Substitutions in a minibinder against thiamin-phosphate pyrophosphorylase

The target was thiamin-phosphate pyrophosphorylase.

Target sequence: MWVRKIIAISDRVLVQDDFLRQVEKLAKAKIDAFVLREKDLSEYEYYDLAKEVLKICTKYKITCFLHGYLTPTLKLEHKYFQAPLALLRKESNIAKYFHILGTSVHSKEELLEAINYKVNHAFVGHIFKSSCKPNLKPYGIELLKDLLSFSSIPLYAIGGINAENIKFFKNINIAGVCMREALMRESNPKKYLALCKKEFL

Starting binder sequence: SNRRLIRAIADHFESLYEAGLADSPDPPIKDFKRSLQDNFERVSRAATREDLREAGFRDVEDFARFVEERAR

Here is the predicted structure of the unmutated complex.
Amino acid sequence: MWVRKIIAISDRVLVQDDFLRQVEKLAKAKIDAFVLREKDLSEYEYYDLAKEVLKICTKYKITCFLHGYLTPTLKLEHKYFQAPLALLRKESNIAKYFHILGTSVHSKEELLEAINYKVNHAFVGHIFKSSCKPNLKPYGIELLKDLLSFSSIPLYAIGGINAENIKFFKNINIAGVCMREALMRESNPKKYLALCKKEFL
Amino acid sequence: SNRRLIRAIADHFESLYEAGLADSPDPPIKDFKRSLQDNFERVSRAATREDLREAGFRDVEDFARFVEERAR
């Protein structure tokens, strides 16, 4: 059986302490992978930030995906890239530059489109509404189940996932989940991940 | 359709093989390859002969040989 993964999605604006310190805390806690998803940066700013994040991830042997900034990623010769679908529509033949290329999809049509771009995985979202109540059923779960029935690539659930609602995936054959806000704001990621794994694994 | 799934699996094994990554120790590649192998096994049990021919394989053994040659 697959060992389910928990992937951190960055958002430096949500971090209460220093961003690189938060990245190091997640790496020490042995998050399964980290996606450097940052907005409002120049290509030079993203390149510099990516160098520092990659240094941390390499030190702790954590897989890191760079996100959205194609040129900086190619300049760094980094082989793990998460591309927005809009980028793949403009640059439809970039899979050959990467060892693993991912994207995010929100429908059957988008998943089929992504498969044509030869992506290796997809994030499926959003599964939960942003301010999810603990007992609210996931409205994206039926889409996720439908996509799982025919996908040739691993699928990860994304959108509003935290320790309280991760249990909804217990009997769903996904490759893993992505967490953004919950992990960016968390002061003790090691303890938080242990709680998630108890309900998810 | 199964034709699309069979072709996608074959193309991914070919891409790993051509890049020299079939035996990569890197966790994201190993995880992808494990998922790809599981999909191959599932599809091989379920695919019809017509599905396989439409994807460019004479039969399930032809598909299996293609994959096995590229999985190492």

All structures and outcomes described here came from computational prediction rather than measurement.

1. The first design combined Asp26→Gly and Arg42→Thr. In the starting binder, loop residue Asp26 hydrogen-bonded to the target's Tyr80, while Arg42 in helix 2 grazed its Ser151. The design was a far poorer predicted binder than the start, which remained the current lead. No reliable complex emerged, possibly because glycine removed the hydrogen bond and loosened the loop.

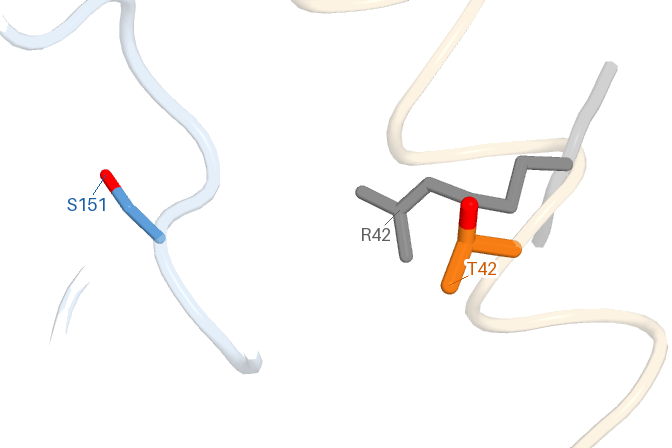
Arg42→Thr beside target Ser151, with the old side chain in gray, the new one in orange and the target in blue. Only one of the repeated predictions is pictured each time, with dashes for its possible hydrogen bonds; the discussion ignores those that don't recur across predictions.

2. Phe32→Tyr and Glu41→Arg both lay in helix 2. Phe32 rested against target Ile100, Asn120 and Pro154, whereas Glu41 had no lasting contact. This design was expected to be a stronger binder and became the current lead. Tyr32 kept the packing and added a hydrogen bond to Asn120, and Arg41 stayed clear of the target. The binder's His12 also exchanged its contacts with target Lys118 and Val119 for packing on Ser152 and Ile153 and a hydrogen bond to Ser152. Tyrosine plausibly suited a site with both nonpolar and polar partners, though neither substitution was tested alone.

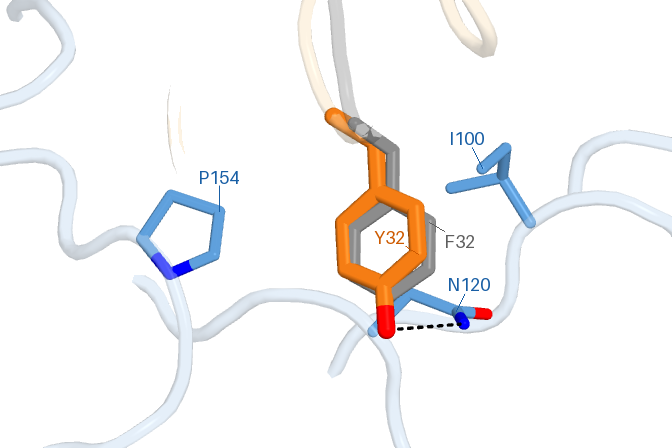
Phe32→Tyr with target Ile100, Asn120 and Pro154.

3. His12→Gly replaced the helix 1 residue that touched target Ser152 and Ile153, and Pro28→Asp replaced a helix 2 ring lying against target Thr63, Phe65 and Tyr80. Against the current lead, this was a much poorer predicted binder. Its placement was uncertain. Glycine could not reproduce the histidine's contacts, and aspartate probably suited the largely aromatic patch badly.

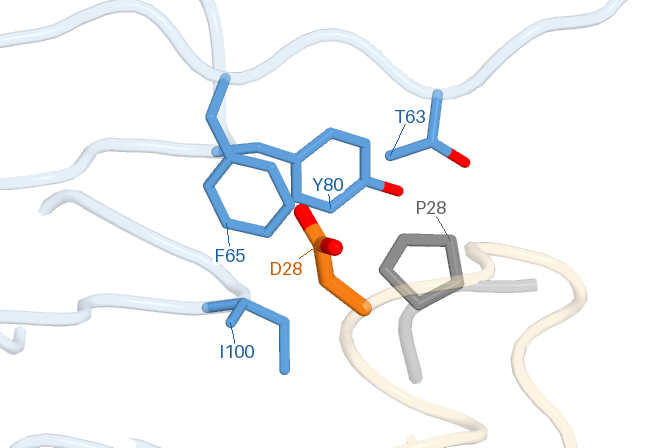
Pro28→Asp, laid onto the earlier design's pose, with target Thr63, Phe65, Tyr80 and Ile100.

4. Ala8→Gly in helix 1 accompanied Ile29→Val in helix 2. Ala8 brushed target Ser152, and Ile29 packed against target His99 and Ile100. The result was a better predicted binder, and both substitutions passed into the current lead. Gly8 still brushed Ser152, while the shorter Val29 retained only Ile100. These contacts did not explain the gain.

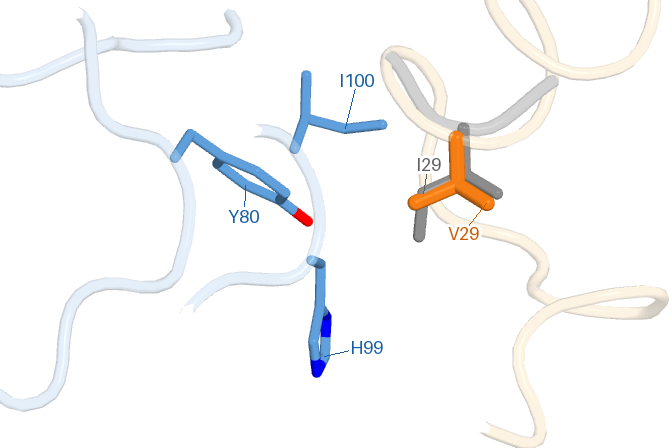
Ile29→Val with target Tyr80, His99 and Ile100.

5. Next came Pro28→Tyr and Arg34→Trp in helix 2. Pro28 sat on target Thr63, Phe65 and Tyr80, and Arg34 just reached target Met1 and Trp2. The design was expected to be a much weaker binder than the current lead. Tyr28 left Tyr80 but made many new contacts, including hydrogen bonds to target His121 and Tyr156, and Trp34 packed on Trp2. The binder's His12, however, lost Ser152 and bonded to the target's Val119 backbone. The bulky rings may have shifted the binder, gaining local contacts at the expense of overall fit.

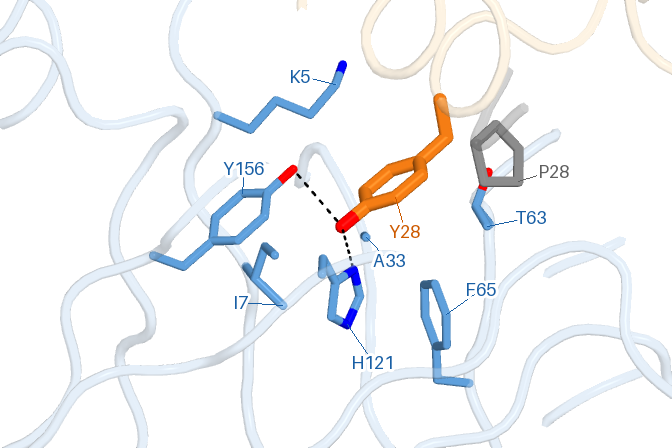
Pro28→Tyr with target Lys5, Ile7, Ala33, Thr63, Phe65, His121 and Tyr156.

6. Pro27→Val and Ser35→Gly altered two other helix 2 positions. Pro27 skimmed target Thr63, and Ser35 lay against target Pro154. A far poorer predicted binder resulted, leaving the current lead in place. The complex could not be modelled with confidence. Proline often suits the start of a helix and glycine destabilizes its middle, so the pair may have weakened the helix as well as its packing.

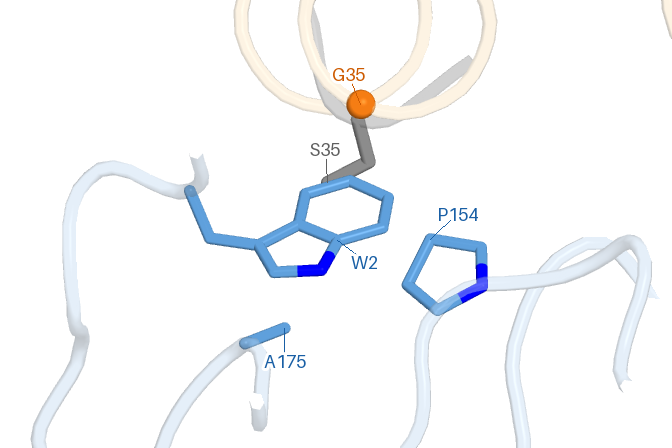
Ser35→Gly with target Trp2, Pro154 and Ala175.

7. Val29→Trp and Tyr32→Trp changed binder residues that shared target Ile100, with Tyr32 also touching Pro154 and hydrogen-bonding to Asn120. This design was expected to be a far weaker binder than the current lead. It had no dependable pose. Two indoles a helical turn apart probably crowded the site, and the tyrosine hydroxyl was gone.

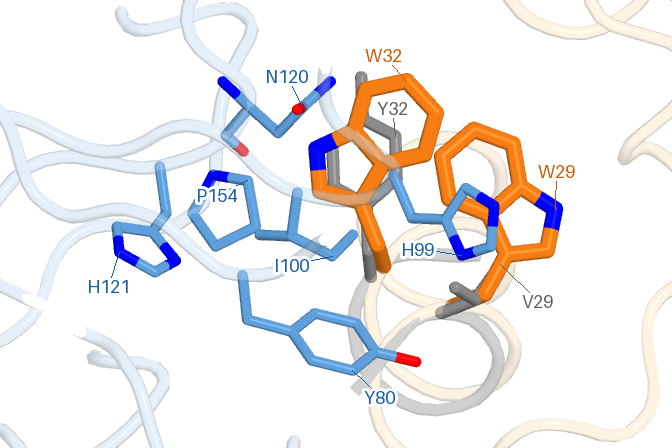
Val29→Trp and Tyr32→Trp with target Tyr80, His99, Ile100, Asn120, His121 and Pro154.

8. In helix 1, Leu5→Phe was paired with Gly8→His. Leu5 packed against target Ser152, which Gly8 touched lightly. The pair gave a much poorer predicted binder than the current lead. Phe5 lay on target Phe150 instead and His8 reached target Ile115, while the binder's His12 lost Ser152 and its Pro28 lost Phe65. Losses in both helices suggested that the binder had moved out of position.

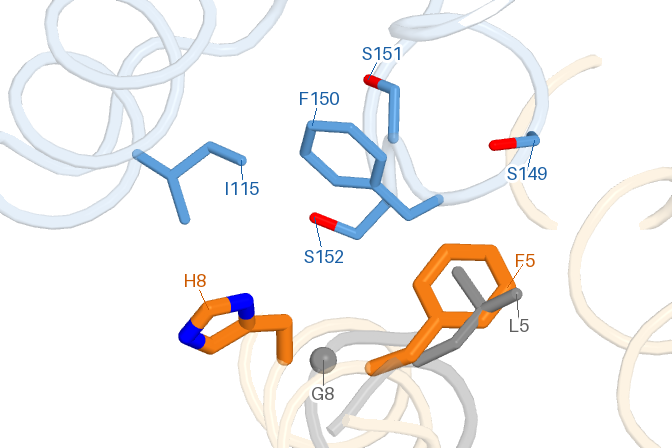
Leu5→Phe and Gly8→His with target Ile115, Ser149, Phe150, Ser151 and Ser152.

9. Leu5→Thr again replaced the leucine on target Ser152, and Pro27→Tyr replaced the proline near target Thr63. Relative to the current lead, the design was expected to be a much weaker binder. Thr5 made no persistent contact, Tyr27 reached the target's Lys5 and Asp32, and the binder's His12 again lost Ser152. Leucine's particular shape may have helped seat helix 1, although losing the proline could also have mattered.

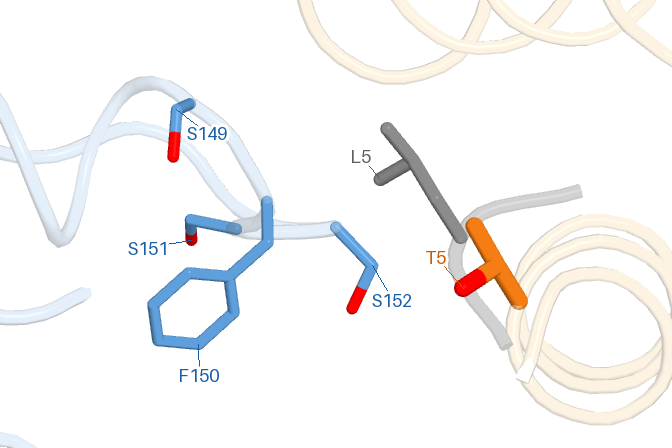
Leu5→Thr with target Ser149, Phe150, Ser151 and Ser152.

10. Asp26→Arg and Asn39→Tyr involved two hydrogen-bonding residues. Asp26 engaged target Tyr80, and Asn39 in helix 2 engaged the backbone of target Ser152. The current lead stayed, as this was a far poorer predicted binder. No clear binding arrangement was found. Arginine could not accept a hydrogen bond as aspartate did, and tyrosine was probably too long to mimic asparagine.

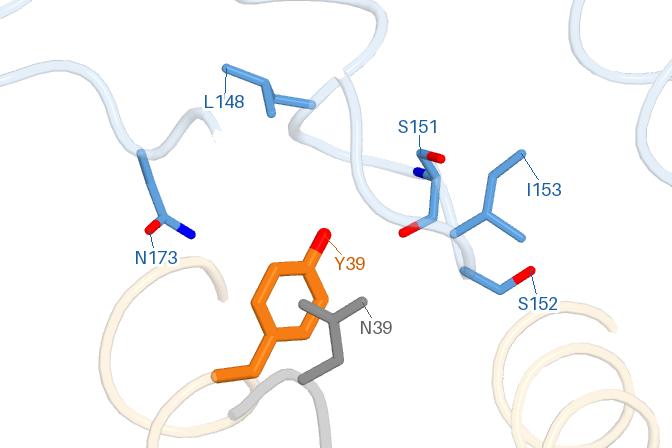
Asn39→Tyr, laid onto the earlier design's pose, with target Leu148, Ser151, Ser152, Ile153 and Asn173.

11. Asp26→Ser came with Tyr32→Trp, replacing the binder's hydrogen-bond partners for target Tyr80 and Asn120. The design was expected to be a far weaker binder than the current lead. Its pose was unresolved. Serine may have been too short to reach Tyr80, and tryptophan may have fitted poorly even beside the small Val29.

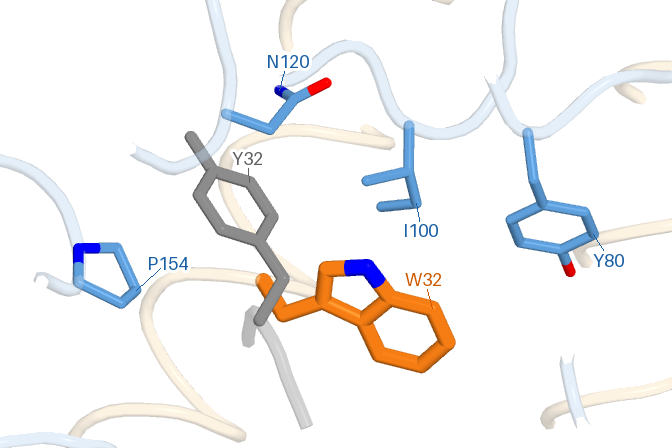
Tyr32→Trp with target Tyr80, Ile100, Asn120 and Pro154.

12. Tyr32→Asp and Asp38→Ile were made in helix 2. Tyr32 spanned target Ile100, Asn120 and Pro154, while Asp38 only grazed target Trp2. This too was a much poorer predicted binder than the current lead, with no trustworthy model of the complex. Exchanging a ring for a short carboxylate likely sacrificed the packing against Ile100 and Pro154.

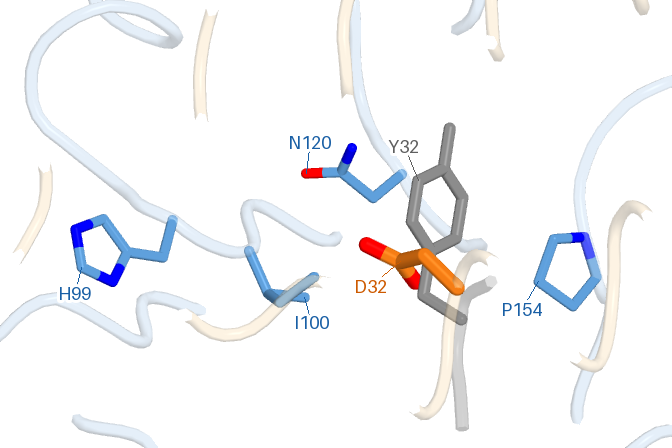
Tyr32→Asp, laid onto the earlier design's pose, with target His99, Ile100, Asn120 and Pro154.

13. Arg4→Trp in helix 1 was joined by Asp31→Gln in helix 2. Arg4 brushed target Leu112, and Asp31 formed a salt bridge with target Lys5. The outcome was a far poorer predicted binder than the current lead. Trp4 found no stable partner, though the binder's Leu5 gained target Phe150. Gln31 still touched Lys5 but was neutral, making the lost charge pair a likely cause.

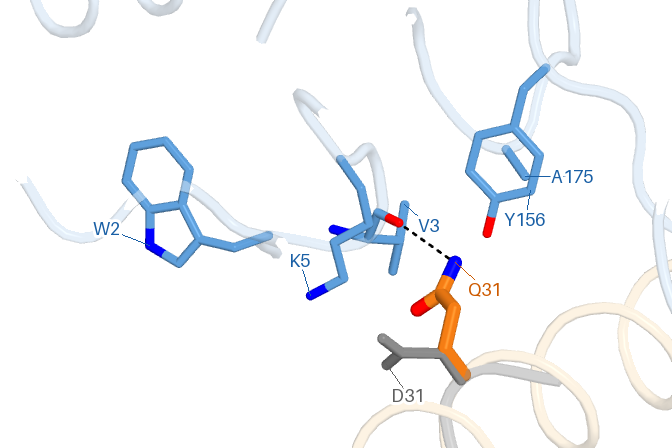
Asp31→Gln with target Trp2, Val3, Lys5, Tyr156 and Ala175.

14. Pro28→Ala and Leu36→Phe followed, both in helix 2. Pro28 nestled against target Thr63, Phe65 and Tyr80, and Leu36 had marginal contact with target Ser152. The design was expected to be a much weaker binder than the current lead. It could not be placed reliably. Considered alongside aspartate and tyrosine at position 28, alanine suggested that proline's compact, rigid ring mattered, though Phe36 could have contributed.

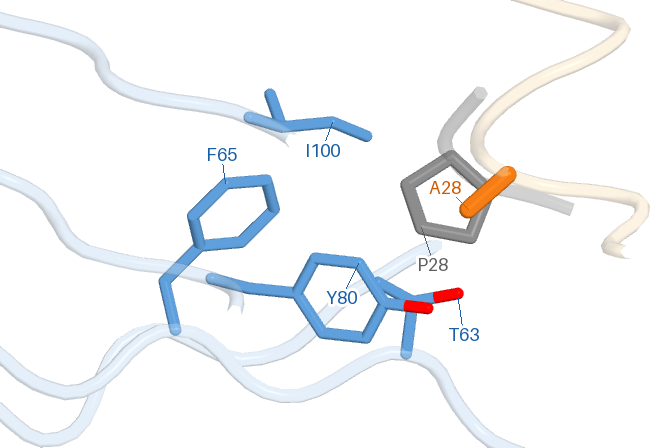
Pro28→Ala with target Thr63, Phe65, Tyr80 and Ile100.

15. Asp26→Arg returned, this time with Arg42→His. Asp26 hydrogen-bonded to target Tyr80, and Arg42 now just reached target Asn173. Compared with the current lead, it was a far poorer predicted binder. The pose was again indeterminate, as with every replacement of Asp26, pointing to a role for the carboxylate.

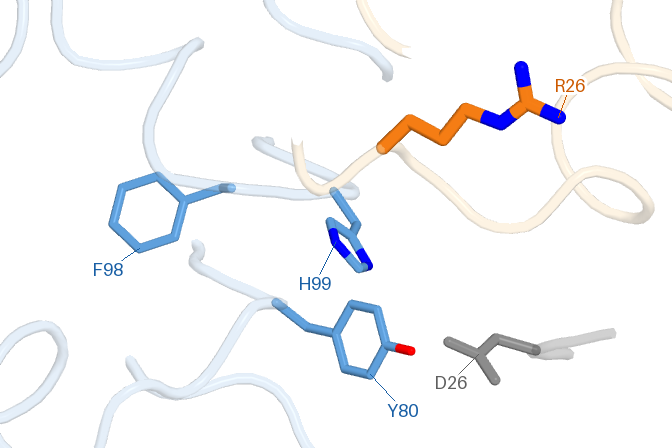
Asp26→Arg, laid onto the earlier design's pose, with target Tyr80, Phe98 and His99.

16. Leu5→His and Asp38→Lys replaced binder residues that packed on target Ser152 and skimmed target Trp2, respectively. This design was expected to be a much weaker binder than the current lead. His5 touched target Phe150, Ser151 and Ser152 and hydrogen-bonded to the Ser151 backbone, while Lys38 packed on Trp2 and bonded to Asn173. The binder's Asn39, however, lost its bond to the Ser152 backbone. As with the other Leu5 replacements, the fit around Ser152 seemed to have been disturbed.

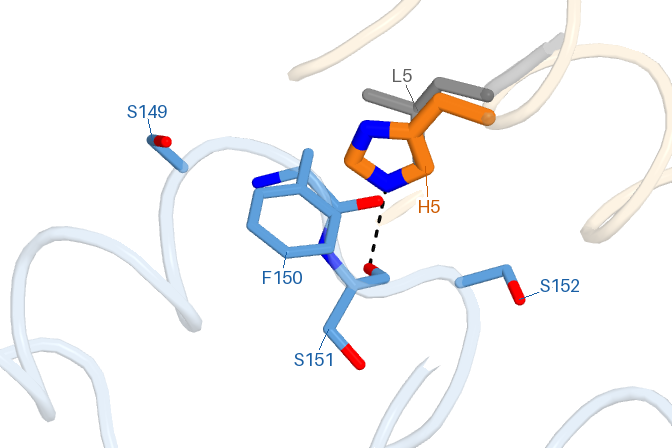
Leu5→His with target Ser149, Phe150, Ser151 and Ser152.

The best design overall was the fourth, carrying Ala8→Gly, Ile29→Val, Phe32→Tyr and Glu41→Arg. It was a far better predicted binder than the start, with a confidently modelled interface.

Final binder sequence: SNRRLIRGIADHFESLYEAGLADSPDPPVKDYKRSLQDNFRRVSRAATREDLREAGFRDVEDFARFVEERAR

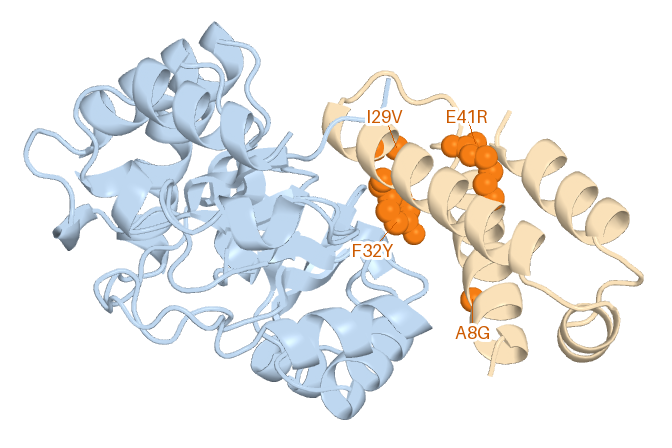
The final complex, with the target in pale blue, the binder in pale orange and the side chains that differ from the start as orange spheres.

Because substitutions always came in pairs, preferences at single positions remained inferences. In the binder's helix 2, the predictions favored a compact proline at 28 against target Thr63, Phe65 and Tyr80, a modest hydrophobic residue at 29 on Ile100, and an acid at 31 opposite Lys5. They favored tyrosine at 32 to pack on Ile100 and Pro154 while bonding to Asn120, with Ser35 also resting on Pro154. In the binder's loop, Asp26 bonded to target Tyr80, and Leu21, never varied, covered target His99. Around target Ser152, the preferred binder residues were Leu5 for packing and His12 and Asn39 for hydrogen bonds.

The predictions argued against tryptophan at binder positions 29 and 32, replacing Pro27 or Pro28, removing the acids at 26 and 31, and putting glycine at 12 or 35. New contacts did not compensate when the hydrogen bonds to target Ser152 were lost.